User: How does this nanobody sit on its target, the [ribosomal protein S18]-alanine N-acetyltransferase from Paracoccaceae?

Target: MMQPGVHVSAVPGCFAMGRLVLDELEILTVACAVEAQRRGLARQVMLSLFEPSAVLGARSVFLEVAADNVPALGLYKSLEFEQVGRRSGYYQRRDGTKCDALILRKSLT

Starting nanobody: DVQLQESGGGLVQAGGSLRLSCAASGSFDDFRRVGWWRQAPGKEREFVARIFAHVYRELADSVKGRFTISIDSAENTLALQMNRLKPEDTAVYYCFAVGNDEYWGQGTQVTVSS

Co-folded model of the target and the binder:
């Protein structure tokens, strides 16, 4: 899919995708195969996404993540994201339960 | 295509207040980023305020403590409350919304006299 401002960073087993609009990069997807997760590859593909976006004018990075997504929260904490908001019950699970969305932000300046 | 229309601009004395509104032809609930930018004569357009994902509000340093941004979901409007206005706030103010594309209003003039 080819949308304006979409950027992808990839290595074998792991990729990240973001969309830069104005001065903000939104992370759309981060995905790693299970066998790739313990090698810091998710962190590397995220950093490889940030640097070119900053050259293109990004001043901040935003994302939404499920509050129960412990691996992703750990990654984002290691990348110095901070929580700036919470949307109660934003995600609805198949069993009818709900999960909050956390809004995280990182400065690139 | 989404259409945005600003209202509430005008002439005000320094120290005064104005409230800008932005109406959209679609629901603001469908946009993950909404906000206000402004452009003074001879200057580049600059960030004023934004809301990300309906919960995170950010204001430019130059307007912190004076401006407030909000969404009224019942009225489907994005508002910018501007208090303690200064002559340097004089500009055309643009509403913006970002979804699959970016959308901009036509702008509303705010003029702050000494």
């Amino acid at each position: 899919m080819m949308q304006p401002g979409v950027h992808v960073s990839a290595v074998p087993g792991c990729f990240a995708m973001g969309r830069l609009v104005l001065d903000e990069l939104e992370i759309l997807t981060v995905a790693c195969a299970v066998e790739a997760q313990r090698r810091g590859l998710a962190r590397q593909v995220m950093l490889s996404l940030f640097e070119p976006s900053a050259v293109l004018g990004a001043r901040s990075v935003f994302l939404e993540v499920a509050a129960d997504n412990v691996p992703a929260l750990g990654l984002y904490k290691s990348l110095e994201f901070e929580q700036v908001g919470r949307r109660s019950g934003y995600y609805q699970r198949r069993d009818g339960t709900k999960c909050d969305a956390l809004i995280l932000r990182k400065s690139l300046t | 295509d989404v259409q945005l229309q600003e209202s509430g601009g005008g002439l005000v004395q320094a120290g005064g207040s104005l409230r800008l509104s932005c109406a959209a032809s679609g629901s603001f609930d469908d946009f993950r980023r909404v906000g206000w930018w402004r452009q003074a004569p001879g200057k580049e357009r600059e960030f004023v305020a934004r809301i990300f994902a309906h919960v995170y509000r950010e204001l430019a340093d130059s307007v912190k403590g004076r401006f407030t941004i909000s969404i009224d979901s019942a009225e489907n409007t994005l508002a910018l409350q501007m208090n303690r206005l200064k002559p340097e706030d004089t500009a055309v103010y643009y509403c913006f919304a970002v979804g699959n594309d970016e959308y901009w209003g036509q702008g509303t003039q705010v003029t702050v006299s000494s």

Reply: All structures and outcomes here are computed predictions about the interface, not measurements. Numbering is sequential along each chain, not by antibody convention.

The nanobody lies across several target strands and a loop. Its R32 and R33 in CDR1 and R50 in CDR2 form salt bridges with the target's acidic D23, E24, E26 and E64. CDR2 also covers target F62, V84 and I103, while CDR3 and the framework meet target V21 and L22.

User: Does Y56K with N100D enhance affinity over the start?

Reply: No, predicted affinity is diminished. In CDR2, Y56 lies against target F62, V84 and R105 and hydrogen-bonds to R105, while N100 in CDR3 makes a backbone hydrogen bond to target R19. The variant cannot be placed reliably. Lysine beside R105 may be unfavorable, but either edit could be responsible.

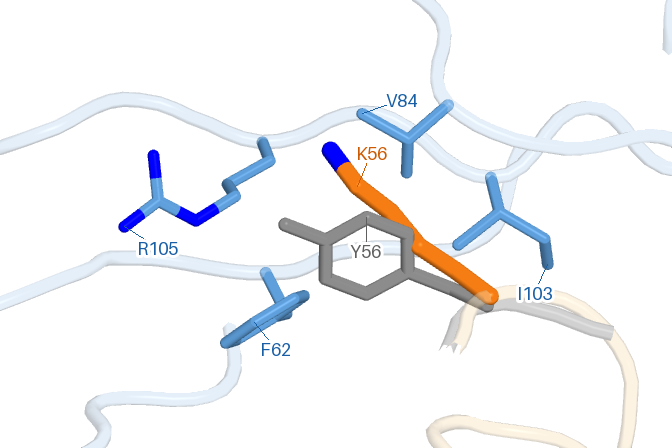
Y56K overlaid on the earlier pose near target F62, V84, I103 and R105, with the old side chain gray, the new orange and target residues blue. The close-ups each come from a single predicted structure, whose polar contacts are dashed; some don't hold up in repeat predictions, and the text doesn't count them.

User: Is A53N with F96L worth synthesizing for tighter binding?

Reply: Probably not; predicted binding looks unchanged. In CDR2, N53 keeps alanine's contact with target I103 and adds hydrogen bonds to E64 and R87. In CDR3, the smaller L96 nearly loses phenylalanine's contact with target L22. The effects may cancel, or both may be minor.

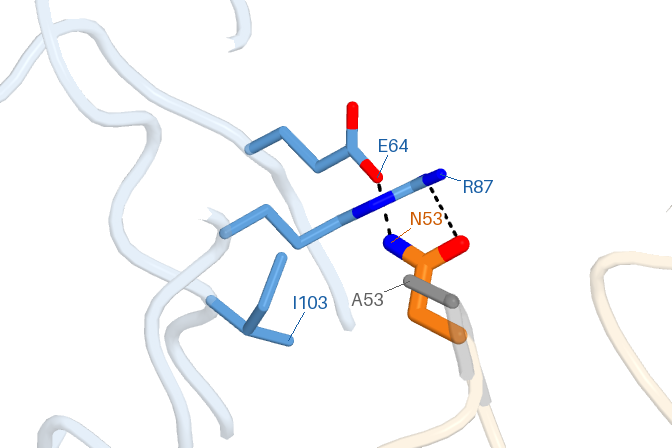
A53N beside target E64, R87 and I103.

User: Does R32K with Y56K improve complementarity?

Reply: No, modelled binding worsens, again without a dependable pose. Lysine keeps the charge with which R32 pairs with target E26 and E64, but cannot reproduce Y56's flat ring. Y56K is common to both weaker variants, making it the likelier cause.

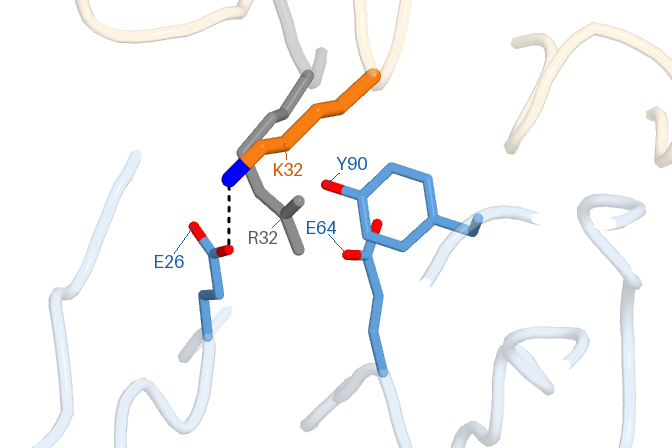
R32K near target E26, E64 and Y90.

User: Does R32Y with F96L strengthen binding?

Reply: No, computed binding stays about the same. Y32 rests against target E64 but loses both salt bridges, L96 only grazes target L22, and binder R33 loses its hydrogen bond to the target's V21 backbone. The charge at 32 therefore seems dispensable here.

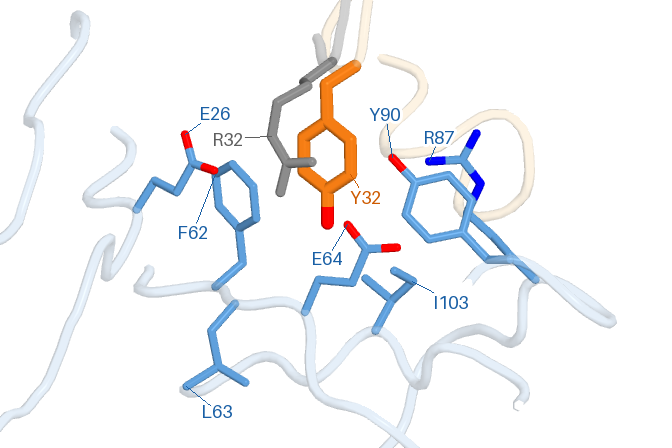
R32Y among target E26, F62, E64, R87 and Y90.

User: Does the A53R variant bind more tightly?

Reply: No, predicted binding is essentially unchanged. R53 keeps the contact with target I103 and adds salt bridges to E26 and E64. However, it nears the target's positive R87, and binder R32 loses its bridge to E64, which may offset the gain.

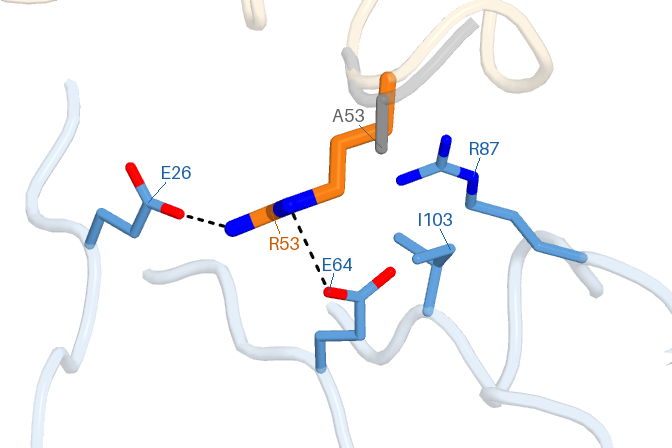
A53R beside target E26, E64, R87 and I103.

User: Does F52W with D101Q enhance affinity?

Reply: Yes, predicted affinity is enhanced, and this becomes the working design. In CDR2, F52 touches target E26, F62 and I103. The larger W52 lies against E26, F62 and E64, and its ring NH can donate the new hydrogen bond to E24. Position 101 in CDR3 only brushes target R19 either way, so tryptophan is the likelier contributor, though it is not tested alone.

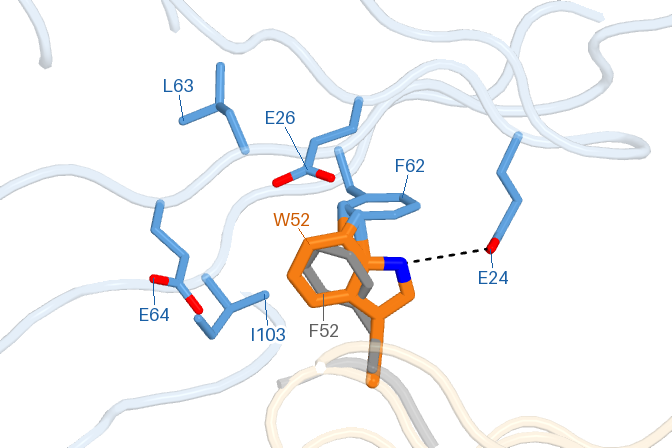
F52W among target E24, E26, F62, E64 and I103.

User: Is R33Y with F96L worth synthesizing?

Reply: No, it is predicted to bind worse than the working design. Y33 touches target E24 but gives up arginine's salt bridges to E24 and E26 and its hydrogen bond to V21. L96 again recedes from target L22, and binder E58 loses its bridge to target R105. Since F96L appears in two neutral variants, suspicion falls on R33Y.

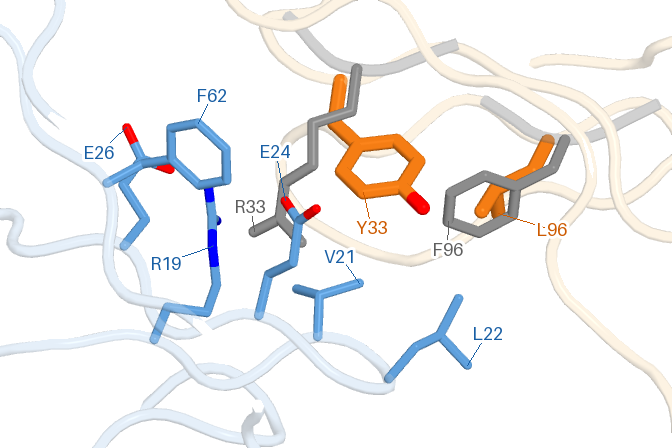
R33Y and F96L near target V21, L22, E24 and E26.

User: Does A53R improve complementarity now that W52 is present?

Reply: No, modelled binding worsens. Unlike alanine, R53 bridges to target E26 and E64, but it again sits near the like-charged R87. W52 already touches both glutamates, so crowding might explain why a previously neutral edit now costs something.

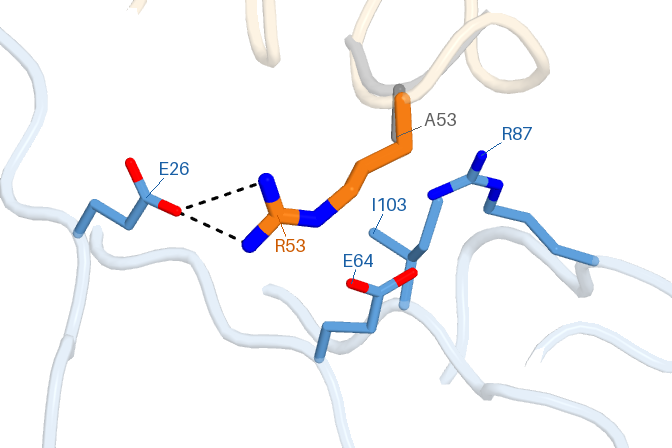
A53R near target E26, E64, R87 and I103.

User: Does R50H with N100E strengthen binding?

Reply: Yes, it strengthens predicted binding, and both edits enter the working design. H50 trades arginine's salt bridges with target D23 and E24 for a hydrogen bond to E24 and contact with F62. Binder R33 picks up D23 while letting go of E26 and V21. Position 100 scarcely reaches target R19 before or after. Histidine may relieve competition between two arginines, but the edits' contributions cannot be separated.

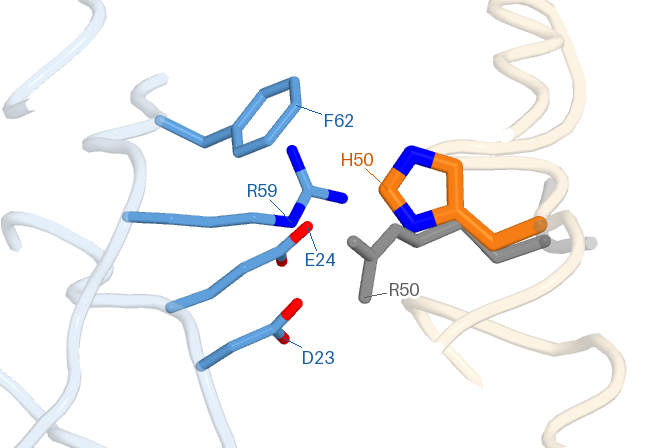
R50H near target D23, E24, R59 and F62.

User: Does the Y56S, E58R variant bind more tightly?

Reply: No; predicted binding is far weaker, with no reliable placement. Serine removes the ring covering target F62, V84 and R105. In the same CDR2 stretch, arginine reverses the charge that pairs with R105, probably turning attraction into repulsion.

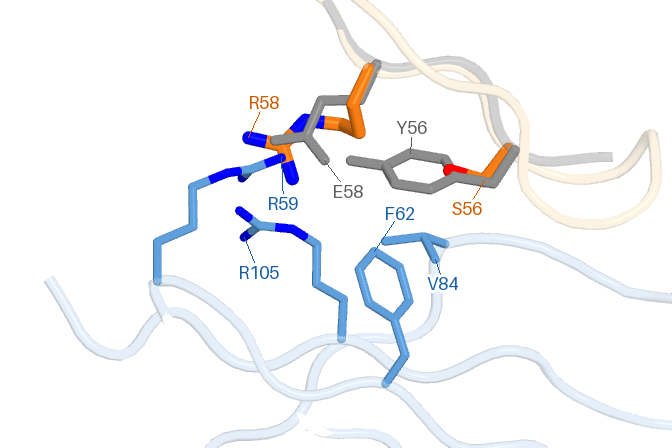
Y56S and E58R overlaid on the earlier pose near target F62, V84 and R105.

User: Does W52Y with A53R enhance affinity?

Reply: No, computed affinity is diminished. Y52 still touches target F62 and I103, but hydrogen-bonds to E26 instead of E24 and loses contact with E64. R53 bridges to E26 and E64 while pressing near R87. A smaller neighboring ring apparently does not make arginine useful here.

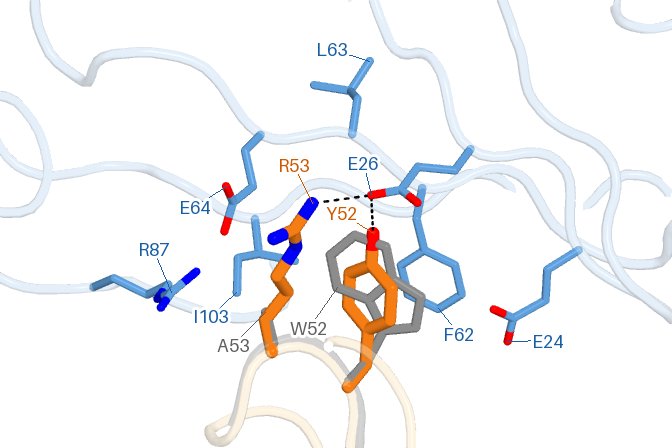
W52Y and A53R among target E24, E26, F62, E64, R87 and I103.

User: Is W52Y with A53G worth synthesizing?

Reply: No, it is expected to bind far worse. Y52 keeps only target F62 and I103, with no hydrogen bond, and glycine all but loses alanine's contact with I103. Shrinking both residues probably leaves this patch underfilled and CDR2 more flexible.

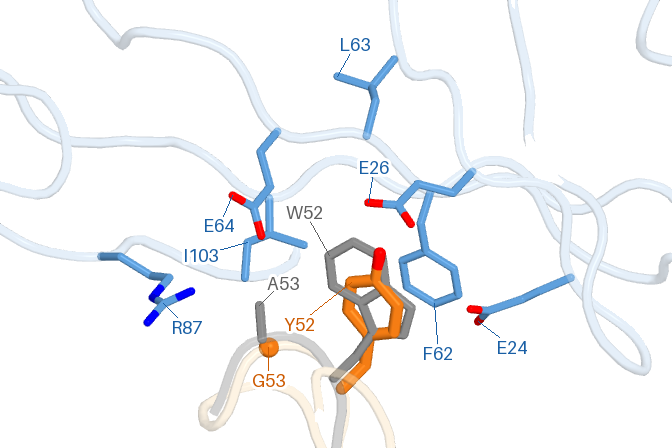
W52Y and A53G near target E24, E26, F62, E64 and I103.

User: Does Y56V with E58G improve complementarity?

Reply: No, modelled binding worsens sharply. V56 reaches target V84 and I103 but loses F62 and R105. G58 cannot replace the salt bridge to R105, and binder A53 slips off target I103. Even without a charge reversal, disturbing this pair looks costly.

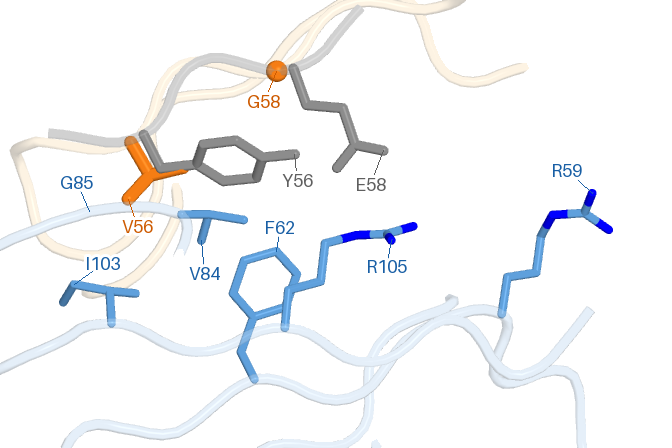
Y56V and E58G near target F62, V84, I103 and R105.

User: Does R33P with E100R strengthen binding?

Reply: No, predicted binding gets much weaker. Proline loses R33's salt bridges to target D23 and E24 and may distort CDR1, while binder W37 loses contact with D23. R100 gives up only a marginal contact with target R19, so position 33 is the likelier cause.

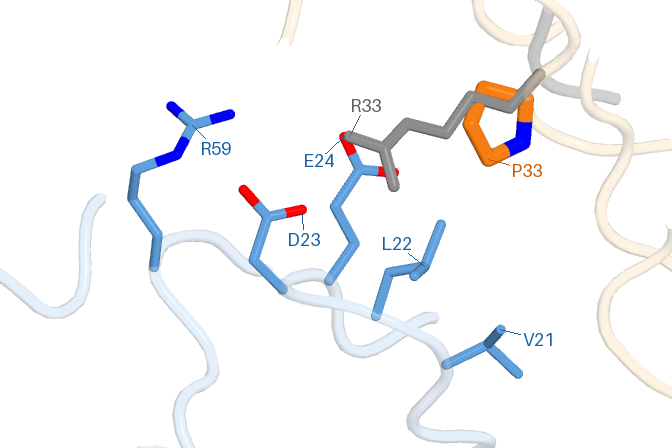
R33P near target V21, L22, D23 and E24.

User: Does the E102A variant bind more tightly?

Reply: Yes, it is predicted to bind more tightly and becomes the working design. This CDR3 position touches target L22 before and after, so the contacts do not explain the gain. Removing a charge beside a hydrophobic residue may help.

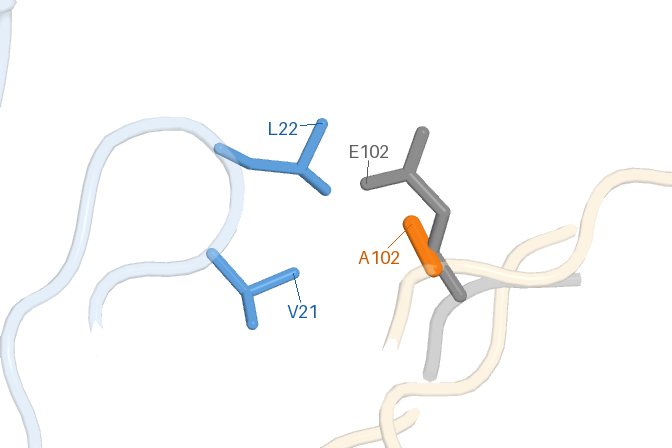
E102A beside target V21 and L22.

User: Does R33T enhance affinity?

Reply: No, predicted affinity is greatly diminished. Threonine hydrogen-bonds to target E24 but loses the salt bridges to D23 and E24, and binder A53 loses contact with target I103. This lone edit suggests that a short, neutral side chain cannot substitute for arginine's reach and charge.

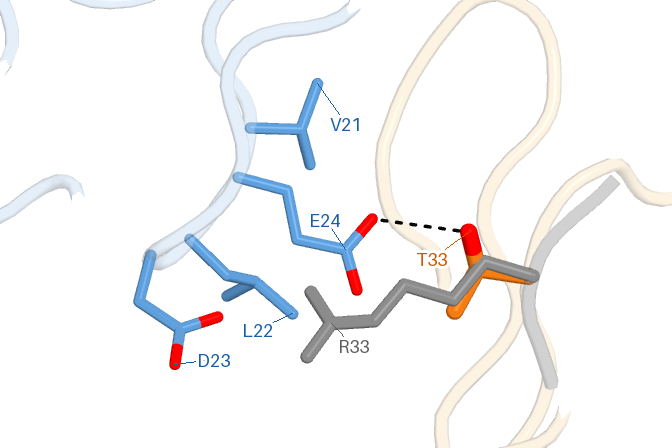
R33T near target V21, L22, D23 and E24.

User: Which design comes out best?

Reply: The one carrying R50H, F52W, N100E, D101Q and E102A. It has a confidently modelled interface and is predicted to bind far better than the start.

Final nanobody: DVQLQESGGGLVQAGGSLRLSCAASGSFDDFRRVGWWRQAPGKEREFVAHIWAHVYRELADSVKGRFTISIDSAENTLALQMNRLKPEDTAVYYCFAVGEQAYWGQGTQVTVSS

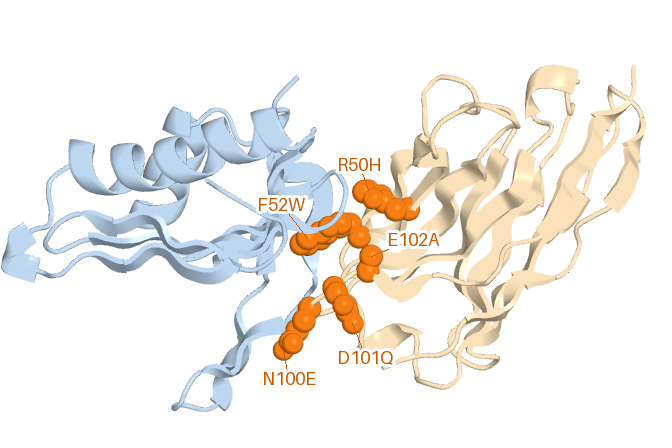
The whole final complex, with the target pale blue, the binder pale orange and side chains that differ from the start as orange spheres.

User: What does this target want from a binder?

Reply: The predictions favor arginine at binder position 33, facing target D23 and E24, and tryptophan at 52, spanning target E24, E26, F62, E64 and I103. They favor keeping Y56 over target F62, V84 and R105, with the acidic E58 paired to R105, though both are only changed alongside other edits.

Alanine suits binder position 53 against target I103, and 102 joins the binder's W37, F96 and W104 around target L22 best as alanine rather than glutamate. Histidine at 50 appears helpful, as part of a pair of edits, while 32 and 96 seem more tolerant.

The changes to avoid are removing the charge at 33, shrinking 52 and 53 together, stripping the ring and acid from 56 and 58, and placing arginine at 53 beside W52. On this acidic patch, extra salt bridges do not by themselves improve predicted binding.